A tyrosine near the C-terminus is the only aromatic residue in this mostly helical site on a bacterial phage tail assembly protein, where it sits among charged, polar and aliphatic side chains. The binder is a nanobody that reaches the site through CDR1 and CDR3. Every structure and binding outcome here is predicted from computer models, with nothing measured.

Target: MEKITLEYPVEIDGQNYGELSMRRPVLRDMLIAEQKGGSDLKKESVTFSNLCEVTPEIIQALDMKDYKKLQAVYSGFLS

Starting nanobody: QVQLVESGGGLVQAGGSLRLSCAASRSWILILNMGWYRQAPGKQRELVADISLDGSTNYADSVKGRFTIARDNAKNTAYLQMNSLKPEDTAVYYCNALSVTLLIKELWGQGTQVTVSS

Modelled complex:
């Protein structure tokens, strides 16, 4: 698991999120994303919610600076 | 969905300069490497320059010292400054990028003509 500290914490339903943790993806995660379809951004954001074990609402509420951190962590798993 | 938008080509006299630009059509996407290849008539496409996300650069020997590549990561845009142009630099220049959404994808621009007259 890799930790991502949020510069702009998210509050959803009274719960504050200042940090996310992302697990490494496996091929099943890619297959699920392809099966669900949608835009590339939608597929990516839903996949991040699954890898971080949070609802998509949390990922959707992220500041783009913090979302870019998730993208960087994710791309590091693929290299 | 994501496209590379190119600009800056044209006709210039030998010894002149041109600046090429290449921007990803979406700012949210992660772009790892960006760069240019060129292809003159009857020749294979060849690497001109590339730049990684961290700013590391690579240049073809034929352009070293004359061309400079830079990027603006906030805009997902790369720039190729071409100085001291020679007739042998005449080619179609193609922007190339590696994007990451869930998998790494290679993107190509439509190409822009650079013509250097003597």
């Amino acid at each position: 698991m890799e930790k991502i500290t949020l510069e702009y914490p998210v509050e959803i339903d009274g719960q504050n999120y200042g940090e996310l943790s992302m697990r490494r993806p496996v091929l099943r995660d890619m297959l699920i994303a392809e099966q669900k379809g949608g835009s590339d951004l939608k597929k990516e954001s839903v996949t991040f919610s699954n890898l971080c074990e949070v609802t998509p609402e949390i990922i959707q509420a992220l500041d783009m600076k913090d979302y870019k951190k998730l993208q960087a962590v994710y791309s590091g798993f693929l290299s | 969905q994501v496209q590379l938008v190119e600009s800056g080509g044209g006709l210039v006299q030998a010894g002149g300069s041109l600046r090429l630009s290449c921007a990803a059509s979406r700012s949210w996407i992660l772009i790892l490497n960006m760069g240019w290849y060129r292809q003159a008539p009857g020749k294979q496409r060849e690497l001109v320059a590339d730049i990684s996300l961290d700013g590391s650069t690579n240049y073809a020997d034929s352009v070293k010292g004359r061309f400079t590549i830079a990027r603006d990561n906030a805009k997902n845009t790369a720039y190729l400054q071409m100085n001291s142009l020679k007739p042998e630099d005449t080619a179609v220049y193609y922007c190339n990028a590696l994007s990451v959404t869930l998998l790494i994808k290679e993107l190509w621009g439509q190409g822009t003509q650079v013509t250097v007259s003597s």

Numbering runs sequentially along each chain, without an antibody scheme. Mutations are always in the binder, and the parent is the best design so far.

At the start, CDR1 residues S27 and W28 make backbone hydrogen bonds to the target's K68 and Q71, respectively. In CDR3, V100 rests on the target's Y74, L102 nestles among its M30, K43, E44, T47 and Y74, and K105 forms a salt bridge with its D40.

Given W to F at position 28 and E to D at position 106, the first variant is expected to fall short of the parent in binding. W28 lies against the target's D40 and L41, while E106 has no steady contact. The variant cannot be placed reliably, so blaming the smaller ring is only an inference.

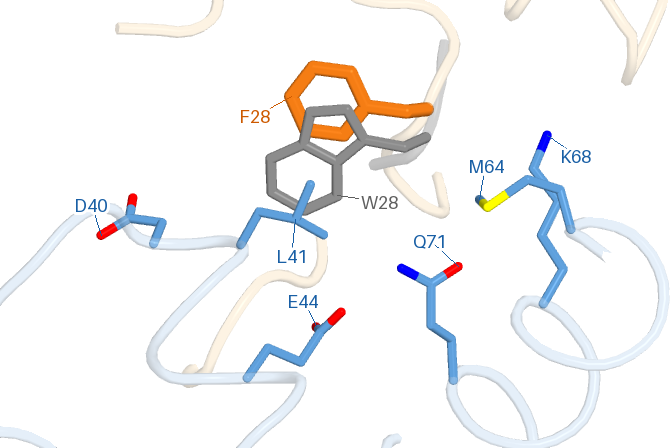
W to F at position 28 near the target's D40, L41 and Q71, with the old side chain gray, the new one orange and target residues blue. Here and below, any dashes link polar atoms that lie close in one sampled model; the description keeps to bonds found in a majority of the models.

I to Y at position 29 plus L to W at position 102, against the parent: predicted binding favors the parent. I29 only grazes the target's K68 and Q71, but L102 is closely surrounded. An indole may fit poorly there, though no dependable pose emerges to check this.

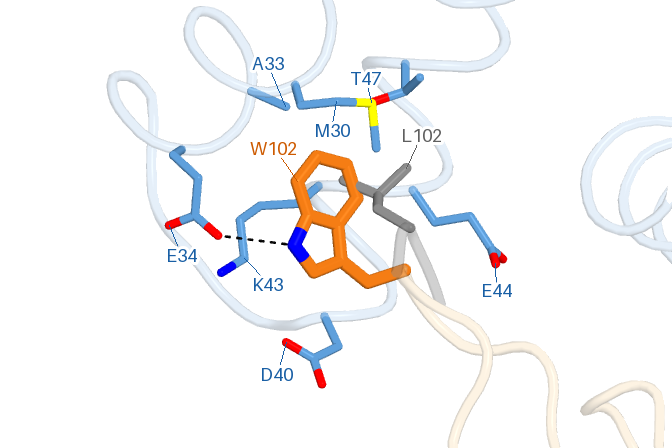
L to W at position 102, with the target's M30, K43, E44 and T47.

If the binder takes on L to H at position 30 and I to R at position 104, its engagement will likely be enhanced. L30 touches the target's Q71, and H30 adds A72. R104 brushes the target's S75, L78 and S79, where I104 has no steady partner, although L102 loses its packing on Y74. Both new side chains can hydrogen-bond, which may suit this partly polar stretch. The pair is carried forward.

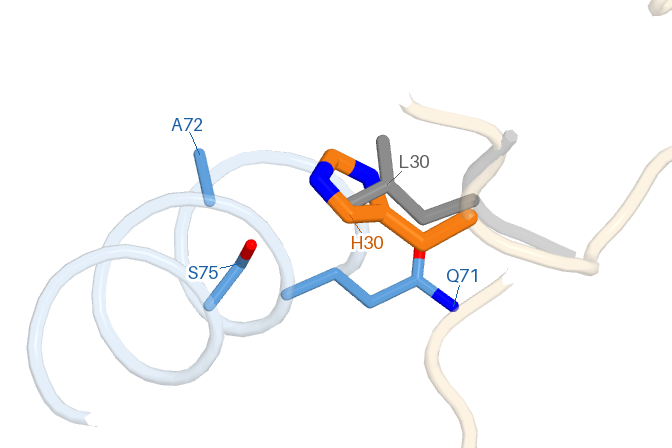
L to H at position 30, beside the target's Q71, A72 and S75.

After W to L at position 28 and T to R at position 101, the binder is predicted to hold on far more loosely than the parent. Both original residues lean on the target's D40. Arginine looks like a natural partner for that acid, but the variant has no trustworthy pose, and it also gives up the broad tryptophan ring.

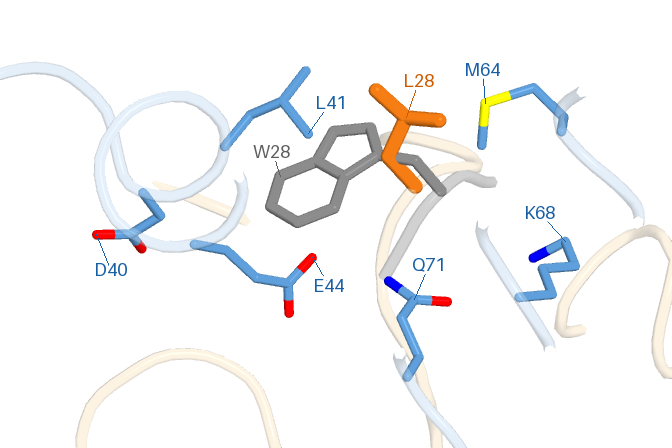
W to L at position 28, laid onto the earlier design's pose near the target's D40, L41 and Q71.

The variant with S to L at position 27 and L to F at position 32 is computed to bind much more weakly. In the parent, S27 bonds to the target's K68 through its backbone and L32 skims S75. Two bulkier hydrophobes might disturb the shape of CDR1, but the placement is too uncertain to say.

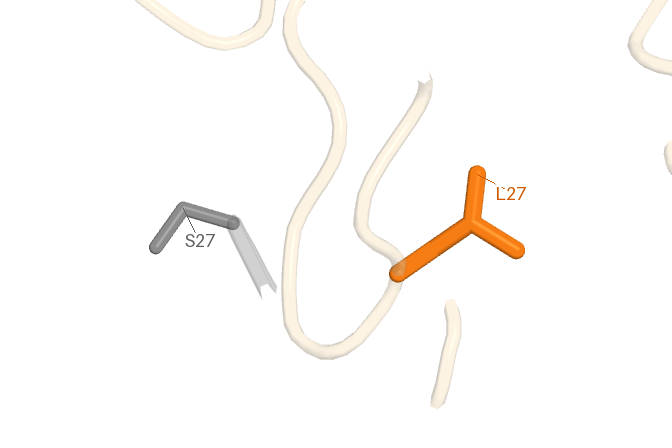
S to L at position 27, laid onto the earlier design's pose, with no target residue close enough to draw.

Given S to I at position 99 and T to I at position 101, the variant is expected to surpass the parent. The contacts don't explain why: position 99 stays off the target, and I101 meets the target's D40 just as T101 does. Isoleucine keeps threonine's beta branch while replacing its hydroxyl, and the two mutations might steady CDR3. Both stay in the parent.

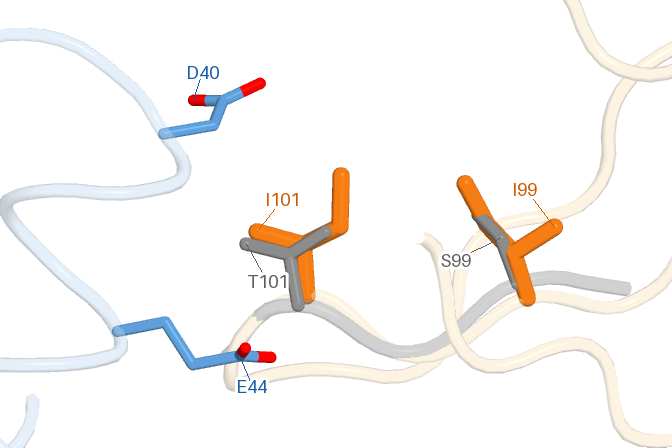
T to I at position 101 and S to I at position 99, with the target's D40 and E44.

For L to E at position 32 with L to M at position 103, the predicted advantage goes to the variant. E32 turns a glancing contact with the target's S75 into a hydrogen bond. L103 only brushes the target's M30 and L78, whereas the longer, flexible M103 settles against M30. The binder's H30 also reaches S75, and R104 bonds to the backbone of L78. Matching polar with polar and hydrophobic with hydrophobic plausibly helps, and this becomes the parent.

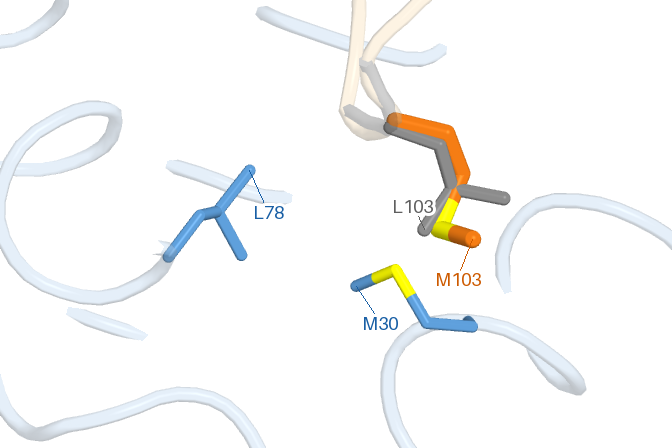
L to M at position 103, near the target's M30 and L78.

With V to N at position 100 and I to L at position 101, engagement will likely be impaired. N100 still lies on the target's Y74 and L101 on its D40, so the contacts offer no explanation. Both mutations remove a beta branch, which could matter for loop shape.

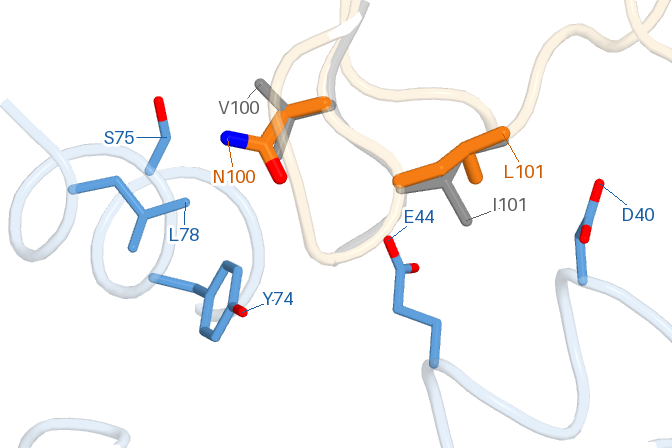
V to N at position 100 and I to L at position 101, with the target's D40, E44 and Y74.

After I to Y at both positions 29 and 101, the modelled grip is looser than the parent's. Both tyrosines hydrogen-bond to the target's D40 and press against it, and Y101 reaches E44. However, the binder's L102 shifts toward the target's A33 and loses its packing on K43, E44 and Y74, which it has in this parent. The new bonds seem not to pay for unseating the leucine.

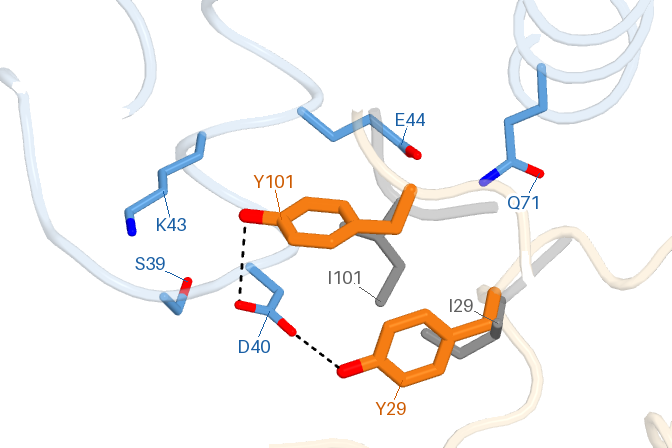
I to Y at positions 101 and 29, around the target's D40, K43 and E44.

All told, V to R at position 100 with L to Y at position 102 gives much weaker predicted binding. R100 extends from the target's Y74 to S75 and L78. Y102 hydrogen-bonds to the target's E34 and the backbone of M30, but leaves T47. Meanwhile the binder's W28 comes off D40 and R104 lets go of L78, suggesting that the larger side chains push their neighbors out of place.

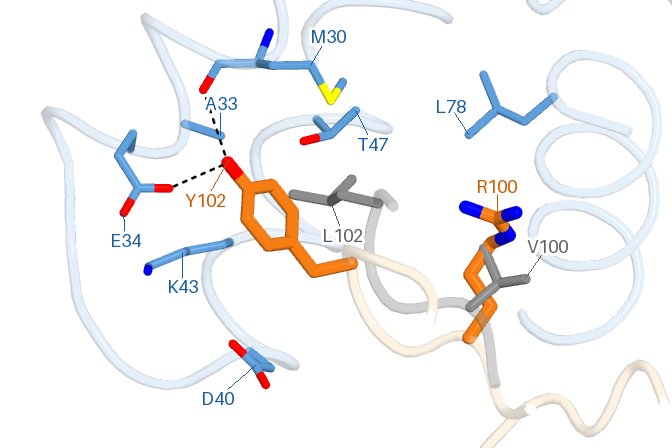
L to Y at position 102 and V to R at position 100, with the target's M30, E34, D40 and L78.

Given I to F at position 31 and V to I at position 100, the variant is expected to fall far short of the parent. Position 31 has no steady target contact either way, and I100 adds the target's S75 and L78 to Y74. Nothing there explains the drop, though F31 might strain the binder's own loop.

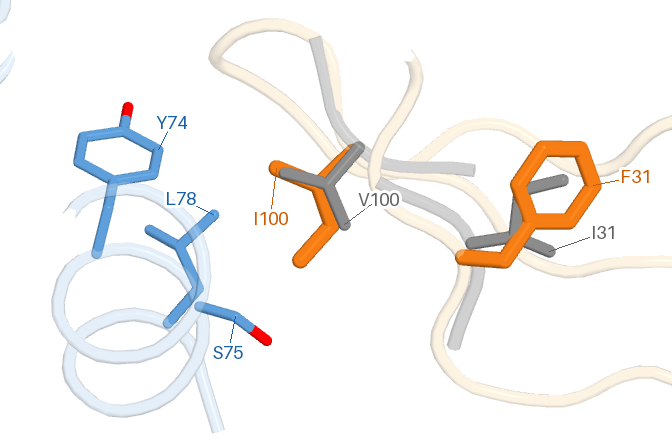
V to I at position 100 and I to F at position 31, with the target's Y74, S75 and L78.

W to Y at position 28 plus H to L at position 30, against the parent: a large predicted advantage to the parent. Y28 keeps the target's L41 and the backbone bond to Q71 but loses D40. L30 retains only Q71, giving up A72 and S75, and the binder's L102 stops packing on Y74. CDR1 covers less of the site, which probably contributes.

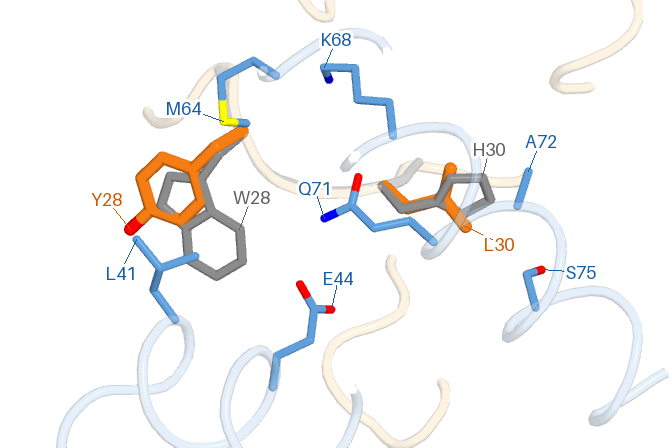
W to Y at position 28 and H to L at position 30, with the target's L41, Q71, A72 and S75.

If the binder takes on L to W at position 102 and R to Q at position 104, its engagement will likely be badly impaired. W102 spreads to the target's M30, A33 and E34 and hydrogen-bonds to T47, but no longer packs on Y74. The shorter Q104 loses the target's L78 altogether. CDR1 also slips, with W28 leaving the target's D40 and Q71 for M64 and K68, as though the big ring repositions the binder.

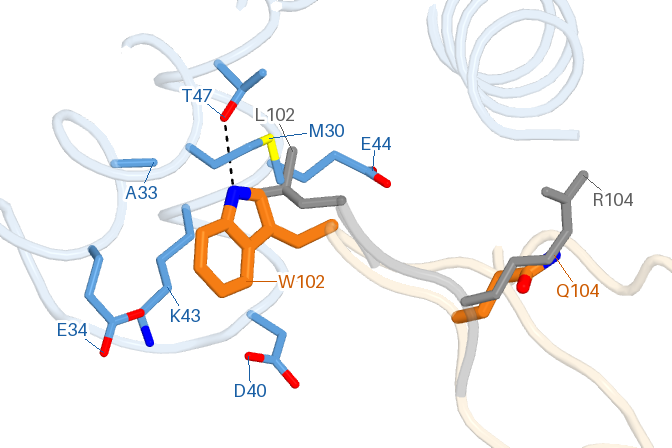
L to W at position 102 and R to Q at position 104, with the target's M30, A33, E34 and T47.

After I to R at position 29 and L to G at position 102, the predicted hold is far looser than the parent's. No convincing pose appears. Glycine removes the side chain lying among the target's K43, E44, T47 and Y74, and R29 puts a positive charge near its K68, so either could be responsible.

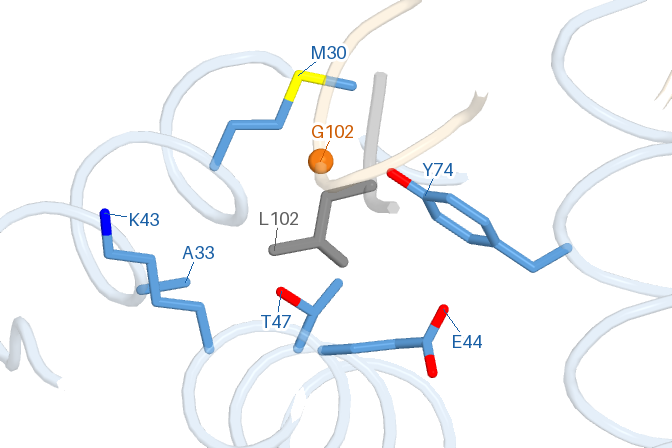
L to G at position 102, with the target's K43, E44, T47 and Y74.

The variant with H to N at position 30 and I to N at position 101 is computed to bind far more weakly. Its position on the target is unresolved. Small amides may be poor substitutes for a ring spanning the target's Q71, A72 and S75 and a branched side chain against its D40.

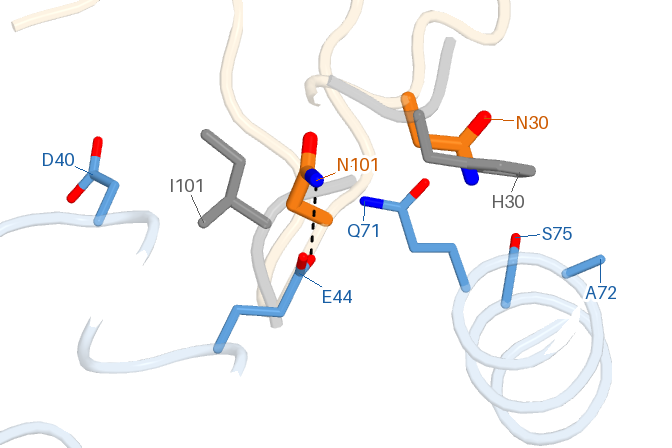
H to N at position 30 and I to N at position 101, with the target's D40, Q71, A72 and S75.

Given I to T at position 29 and H to D at position 30, the variant is expected to trail the parent by a wide margin. Again the model settles on no clear pose. I29 has little target contact to lose, while a short, charged D30 would presumably cover the target's Q71 and A72 less well than histidine.

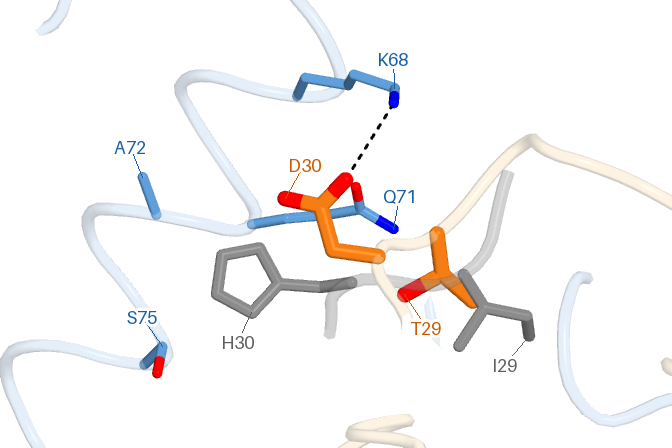
H to D at position 30 and I to T at position 29, with the target's K68, Q71, A72 and S75.

For I to V at position 29 with L to S at position 102, the prediction strongly favors the parent. V29 still grazes the target's Q71. S102 keeps the backbone hydrogen bond to Y74 but loses all of leucine's packing, which suggests that this bond is not enough without the side chain.

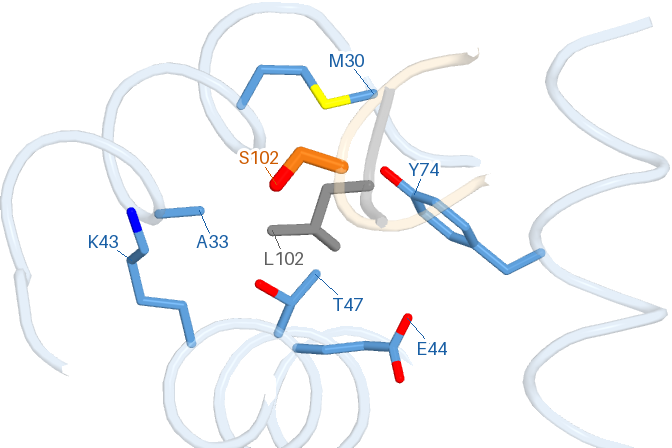
L to S at position 102, with the target's K43, E44, T47 and Y74.

With H to Q at position 30 and L to F at position 102, engagement will likely be much poorer. Q30 only skims the residues that histidine rests on. F102 gains the target's M30, A33, E34 and D40 but stops packing on T47 and Y74, and the binder's W28 loses D40 and its bond to Q71. Once more, a ring at 102 comes with a displaced CDR1.

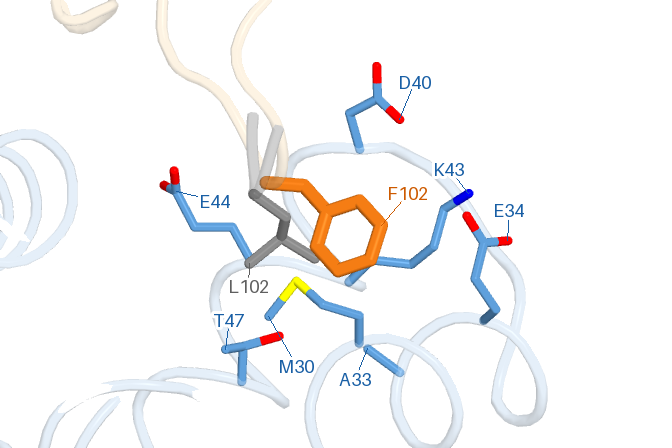
L to F at position 102, with the target's M30, A33, E34 and D40.

The best design overall comes from the seventh variant and carries H30, E32, I99, I101, M103 and R104. It is predicted to bind far better than the start, with a moderately confident interface.

Final nanobody: QVQLVESGGGLVQAGGSLRLSCAASRSWIHIENMGWYRQAPGKQRELVADISLDGSTNYADSVKGRFTIARDNAKNTAYLQMNSLKPEDTAVYYCNALIVILMRKELWGQGTQVTVSS

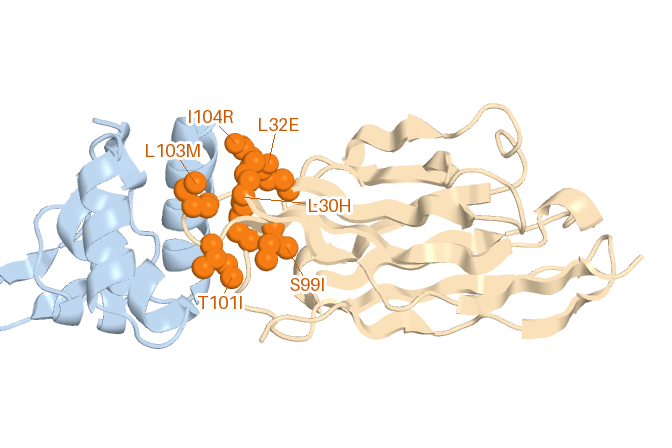
The final complex, with the target pale blue, the binder pale orange and side chains that differ from the start as orange spheres.

The predictions favor a medium-sized aliphatic side chain at binder position 102, with leucine lying among the target's K43, E44, T47 and Y74. Around it, they favor compact, beta-branched V100 and I101, flexible M103 against the target's M30, and a long hydrogen-bond donor, R104, at its L78. In CDR1 they favor the broad W28 ring over the target's D40 and L41, S27's backbone bond to K68, histidine at 30 along Q71, A72 and S75, and an acceptor such as E32 for S75.

Mutations come in pairs throughout, so each individual preference is an inference. With that caveat, the models argue against aromatic or tiny residues at 102, smaller residues at 28 or 30, and extra contacts gained at the cost of displacing W28 or L102.